Designing a minibinder for the UPF0102 protein DXC23_02185

A phenylalanine on one of the target's strands lies beside a helix bearing methionines and alanines, forming an oily patch with charged residues around its rim. The target is the UPF0102 protein DXC23_02185 from Eubacteriales, possibly just one domain of it, and the binder is a 63-residue design with two helices.

Target: MKLFTTKQTGDIGEKYTERYLRKNGYKILERNYRRKCGEIDIIAQKGEYIIFTEVKTRAENFWARPYEAVDRRKIARIMKTAAMYIAEKHLDAYFRFDVSEVFTDTQSGKVVDINYIENAFEGDSYESI

Starting binder: MRRRRRSEEEERIREMVRFLRMLLIAVVEDAASGDDGDDDEPILPVILELYERVLRILRRIRQ

Structure prediction before any mutation:
């Protein structure tokens, strides 16, 4: 029986997301940018945009599944961590928050698909008033 | 340098304000959860720094 840890699965998802981003004209600026308040999996640049990407690795299902939104606490941590990066690097750019869904075969652990979602935090369930 | 237009700077301000709004919501929601430990990095100086950047851009546009 073959078991994949959360870390092994996360590392594979991040690697394939980086490959996807580079193939699509992004420049990778940071991997696993960590602060006490949170972590950002990938920070990338394309044109005038700095992109903060959360990588979610999911097992491939026989049935199609709708994507699951990043929960509100995780969004808060990502936002705070991004703010610290922006201030630290003195960035004057456009900012975008993306989600990369990476689907793996549970037996082999191989990536079978990537669903990359631009602007994943805009106009979704996180916003409120 | 001359490629930067007033409308582009206005759009940058709009984007930074949107980001600051989202950041403030995140901070308030985090505080409501009681997750403010001594180990958290202070976010307020970062918010002030970003706000000052918005003010600096606004002053350039108004010239």

All structures here are computed, as is every verdict on whether binding rises, falls or holds; nothing is measured. Each variant is built from the incumbent, the best design so far, and compared with it. Substitutions are always in the binder. Residues numbered above 63 belong to the target, and lower ones to the binder unless stated otherwise.

1. Take M22I, E41W, I43W and R53Q. M22 rests on M79, E41 pairs with the target's R35, I43 lies against K80 and M84, and R53 hydrogen-bonds to the backbone of I86, A87 and L91. Could you say whether the change is predicted to favour binding? No, it is highly unfavourable. No reliable binding position emerges, perhaps because two bulky tryptophans crowd the surface near M84.

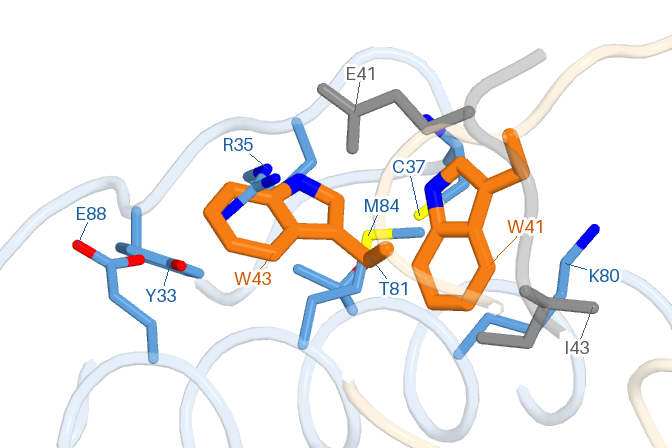
E41W and I43W laid onto the earlier pose near target R35, K80 and M84, with old side chains gray, new ones orange and target residues blue. The close-ups each come from a single predicted structure, whose polar contacts are dashed; some don't hold up in repeat predictions, and the text doesn't count them.

2. Consider A26L, S33N, E41A and R53M. A26 sits on A76, S33 grazes R73, E41 pairs with the target's R35, and R53 bonds to the backbone around A87. Does the variant gain or lose predicted affinity? It loses affinity. The model cannot place it with confidence, so there are no contacts to explain the loss.

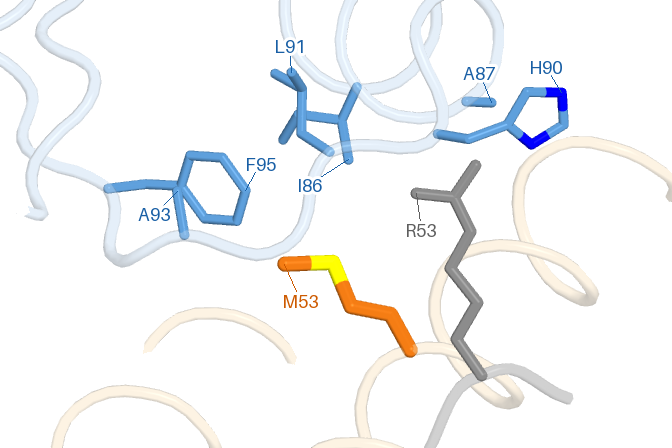
R53M near target I86, A87, H90 and L91.

3. Here the substitutions are E8K, M22K and I57K. E8 brushes Y94, M22 rests on M79, and I57 hardly reaches D92. Is modelled binding stronger or weaker? Much stronger, and this becomes the incumbent. Each lysine forms a salt bridge: K8 with the target's E48, K22 with E122, and K57 with D92. R12 also pairs with D92, and E11 hydrogen-bonds to Y94. Positive charge seems to suit this acidic rim, though the lysines share the credit.

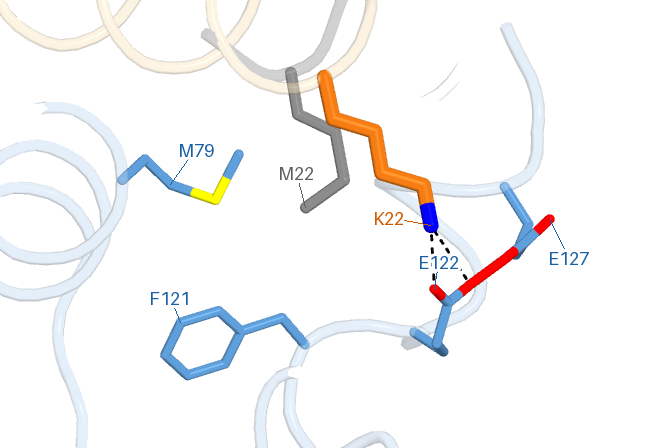
M22K near target M79, F121 and E122.

4. Take E15Q, E41A and R53M. E15 leans on Y94, E41 engages the target's R35, K36 and M84, and R53 hydrogen-bonds to H90 and the A87 backbone. Is predicted binding gained or reduced? Neither; it is about the same, and the incumbent stays. Q15 bonds to the F95 backbone, while A41 has no lasting contact and M53 only skims L91. Either the new bond offsets the losses, or E41 and R53 contribute little.

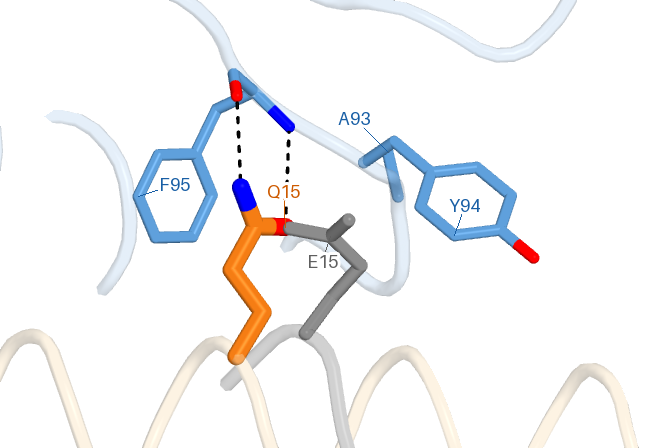
E15Q beside target A93, Y94 and F95.

5. Consider R12Q, E15S, D40S and R53Y. R12 bridges D92 and the target's E48, E15 leans on Y94, D40 grazes the target's K36, and R53 holds A87 and H90. Would you expect a favourable change? No, it is predicted to be unfavourable. S15 bonds to the F95 backbone and Y53 to D92, but Q12, though still packed against the target, cannot form salt bridges. Losing that charge plausibly outweighs the new bonds.

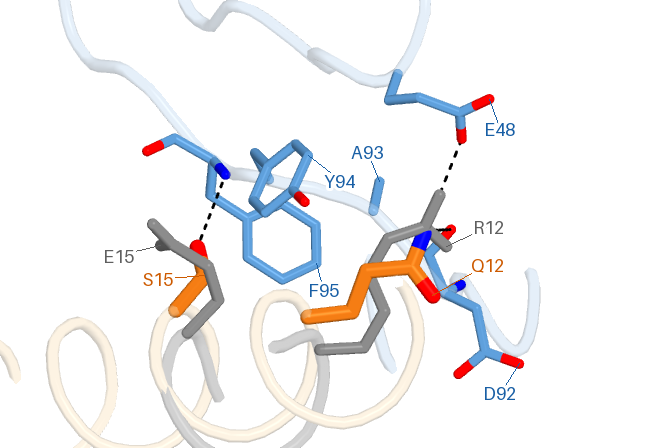
R12Q and E15S near target E48, D92, Y94 and F95.

6. This variant carries I43F, R53M and K57M. I43 lies against K80, R53 holds A87 and H90, and K57 pairs with D92. Does its computed affinity rise or fall? It falls steeply. The binder shifts: F43 loses steady contact, M53 moves onto I86 and F95, and M57 onto Y94. Since R53M appears harmlessly in variant 4, suspicion falls on the larger residue at 43 or the lost charge at 57.

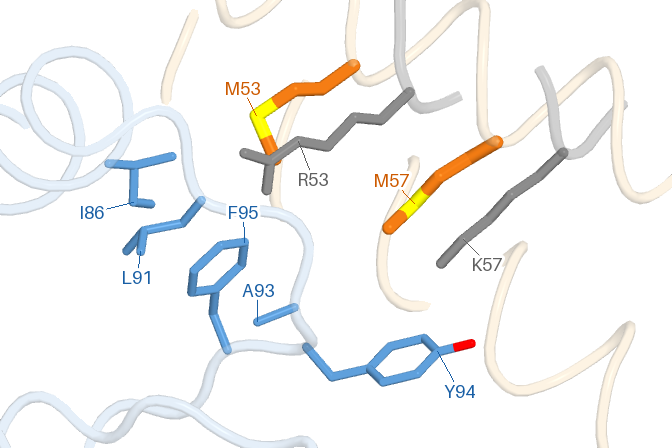
R53M and K57M near target I86, Y94 and F95, with the old binder laid onto the new pose.

7. Take K8R, R21E, E41Q and E49L. K8 pairs with the target's E48, R21 brushes I129, E41 engages the target's R35, K36 and M84, and E49 has no regular partner. Which word fits the predicted binding, stronger or weaker? Weaker, by a wide margin. The binder is displaced, and of the new residues only Q41 keeps a steady contact, with M84. R21E may hurt by adding negative charge near an acidic region, but the contacts single out no cause.

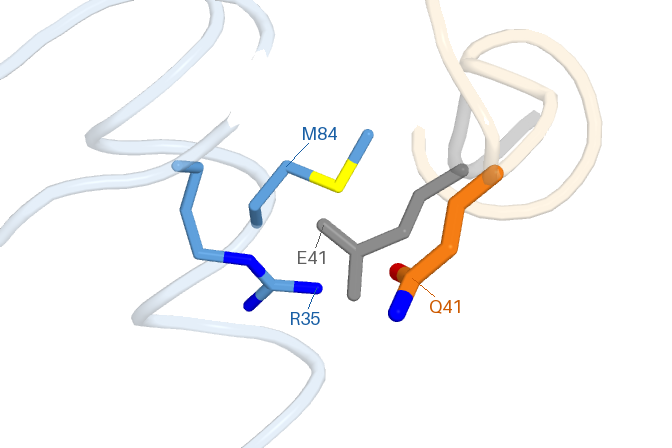
E41Q near target R35 and M84, with the old binder laid onto the new pose.

8. Consider K22F, D40P, V46I and R53L. K22 pairs with E122, D40 grazes the target's K36, V46 sits on A83 and M84, and R53 holds A87 and H90. Is binding gained or reduced in the model? Reduced. In a shifted pose, F22 meets M79 and Y126, I46 extends to A87, and L53 lies on D92 and F95. The added packing apparently fails to repay the lost salt bridge, and E15 now sits near the like-charged E122.

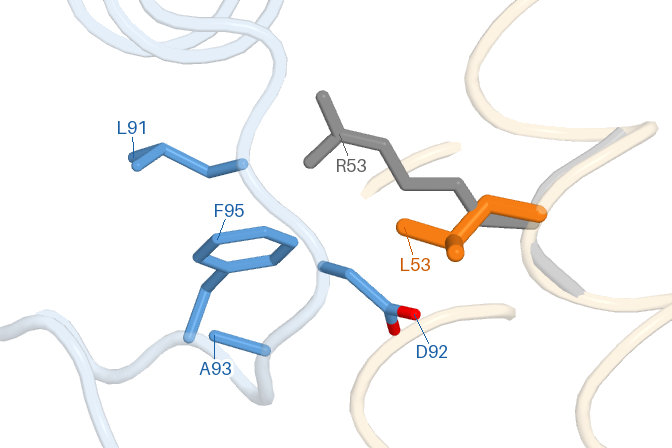
R53L near target L91, D92 and F95, with the old binder laid onto the new pose.

9. Here the substitutions are K8R, R12K, F19M and K57N. K8, R12 and K57 supply salt bridges to D92 and the target's E48, while F19 nestles among M79, A82, A83, I86, F95 and F97. Is this predicted to be favourable? No, it is strongly unfavourable, with no dependable placement. A flexible methionine may fill the oily patch less well than a flat ring, and asparagine removes a charge facing D92.

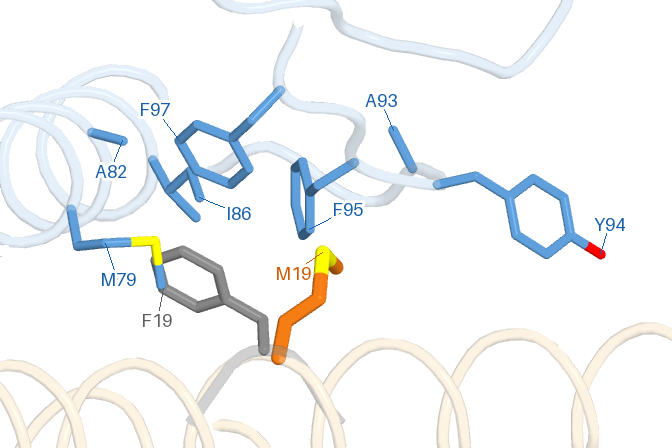
F19M laid onto the earlier pose among target M79, I86, F95 and F97.

10. Take E15L, M16L, E41A and R53M. E15 leans on Y94 and M16 on F95, E41 pairs with the target's R35, and R53 holds A87 and H90. Does the variant gain or lose predicted affinity? It loses a great deal. The binder moves, leaving L15 just brushing E122, though L16 stays on F95. Variant 4 shares E41A and R53M, which points to the leucines; L15, for one, cannot make the side-chain hydrogen bond available to Q15.

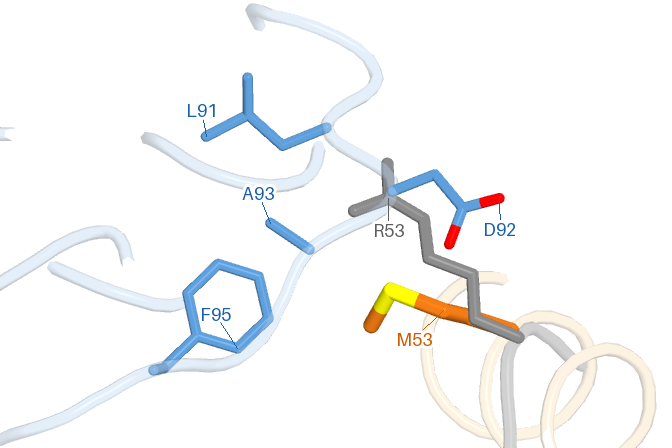
R53M near target L91, D92 and F95, with the old binder laid onto the new pose.

11. Consider E15Q, A26L, P42E and E49K. E15 leans on Y94, A26 sits on A76, P42 skims M84, and E49 has no regular partner. Is modelled binding stronger or weaker? Stronger, and this becomes the incumbent. Q15 bonds to the F95 backbone, L26 spans A76 and M79, and E42 rests on M84, while K49 finds no partner. Fuller packing plus the backbone bond may explain the gain, although E15Q and A26L each appear earlier, in other company, without one.

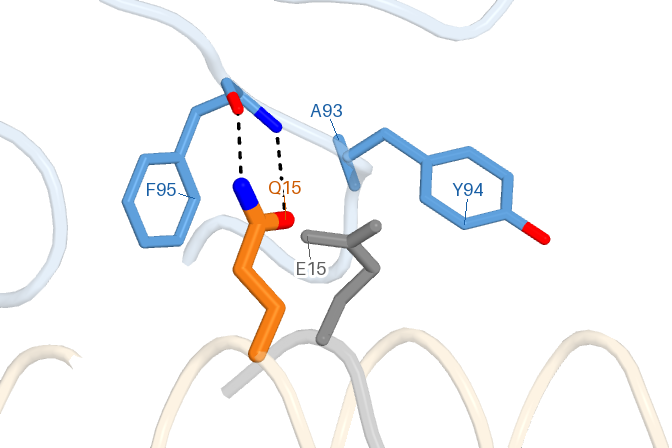
E15Q beside target A93, Y94 and F95.

12. This variant carries F19K, L26K, D30Q and R53N. F19 fills the patch formed by M79, A83, F95 and F97, L26 covers A76 and M79, D30 pairs with K80, and R53 holds A87 and H90. Is predicted binding gained or reduced? Greatly reduced. No convincing complex forms. Burying lysines against nonpolar surface is probably costly, and the acid facing K80 is gone too.

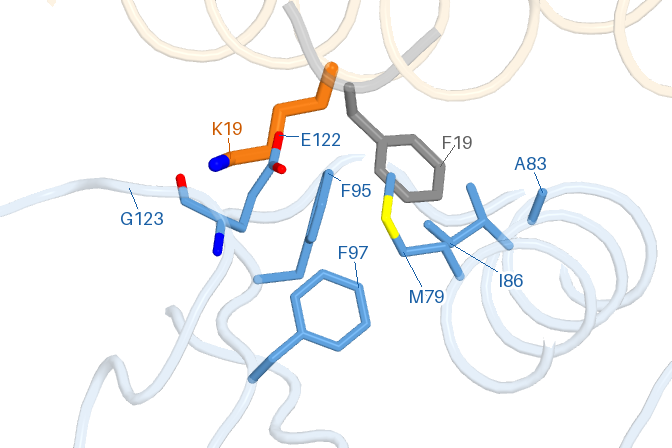
F19K laid onto the earlier pose among target M79, A83, F95 and F97.

13. Take M16E, L26F and I43D. M16 rests on I86 and F95, L26 on A76 and M79, and I43 on K80 and M84. Would you expect the change to favour binding? No, the prediction is far worse. F26 extends to I75 and D43 forms a salt bridge with K80, but D43 leaves M84, and E16 lands near the like-charged D92. Trading hydrophobic packing for acids likely costs more than the bridge returns.

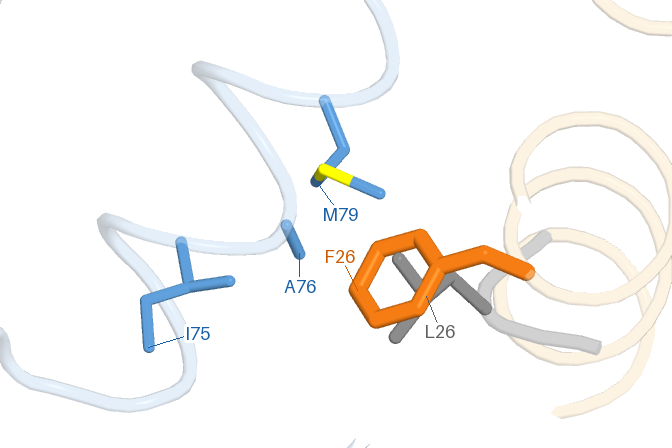
L26F against target I75, A76 and M79, with the old binder laid onto the new pose.

14. Consider R12V, F19Y and E42K. R12 pairs with D92 and lies along A93 and Y94, F19 fills the oily patch, and E42 rests on M84. Does computed affinity rise or fall? It falls sharply. The binder slides, with V12 on Y94 and the target's Y49, Y19 hydrogen-bonding to N119, and K42 out of steady contact. Losing the arginine's tether while adding a hydroxyl in the patch may drive the slide.

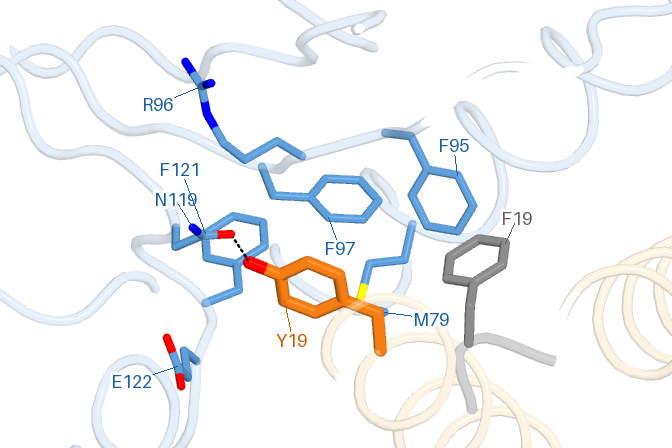
F19Y near target M79, F95, F97 and N119.

15. Here the substitutions are K8R, R12Q, F19Y and L50I. K8 pairs with the target's E48 and R12 with D92, F19 fills the oily patch, and L50 covers A83 and A87. Is predicted binding stronger or weaker? Weaker. R8 keeps its salt bridge, Y19 bonds to the backbone of M79 and A83, and I50 adds I86. However, Q12 lets go of D92 and K22 parts from E122, and these lost charge pairs may account for the decline.

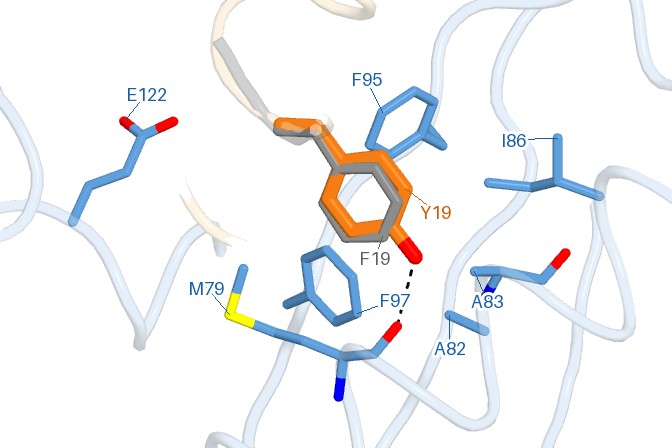
F19Y among target M79, A83, I86, F95 and F97.

16. Take K8Q, L23W, D38H and E42D. K8 pairs with the target's E48, L23 lies on M79 and K80, D38 grazes the target's K36, and E42 rests on M84. Is binding gained or reduced in the model? Heavily reduced. The variant cannot be placed reliably. Tryptophan may be too large to lie against the target's helix, and glutamine gives up a salt bridge.

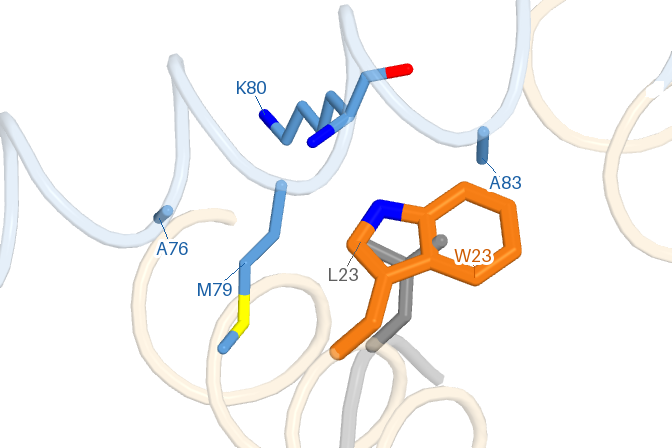
L23W near target A76, M79, K80 and A83.

The best design overall is variant 11, which carries E8K, E15Q, M22K, A26L, P42E, E49K and I57K. It is predicted to bind far better than the start, with a confidently modelled interface.

Final binder: MRRRRRSKEEERIRQMVRFLRKLLILVVEDAASGDDGDDDEEILPVILKLYERVLRKLRRIRQ

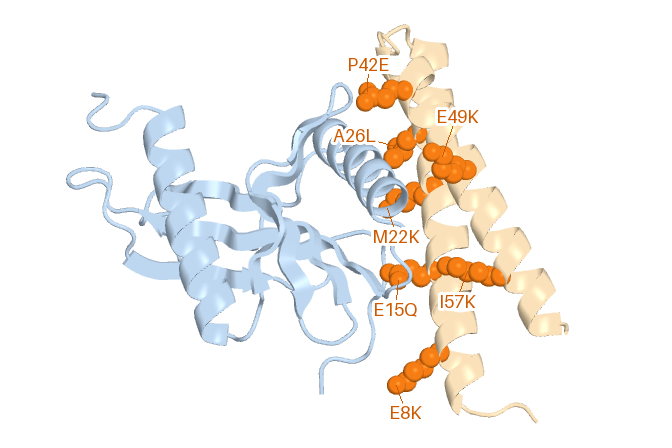
The final complex, with the target pale blue, the binder pale orange and side chains that differ from the start as orange spheres.

What does this target want from a binder? Because substitutions come in groups, preferences at single positions are inferences. The predictions favour a nonpolar centre, with F19 set among M79, A83, F95 and F97. Medium-sized hydrophobic side chains surround it: M16, L23 and L26 on the binder's first helix, and I43, V46 and L50 on its second.

At the rim they favour complementary charges: K8 facing the target's E48, R12 and K57 facing D92, K22 facing E122, and D30 facing K80. Glutamine suits position 15, where it can hydrogen-bond to the F95 backbone. E41 and R53 look more negotiable, although no variant replacing R53 comes out ahead.

The changes to avoid are those that recur in, or plausibly explain, the predicted losses: replacing F19 or R12, stripping positive charge from 8, 22 or 57, putting charges on the hydrophobic positions, and introducing large aromatics at 23 or 43.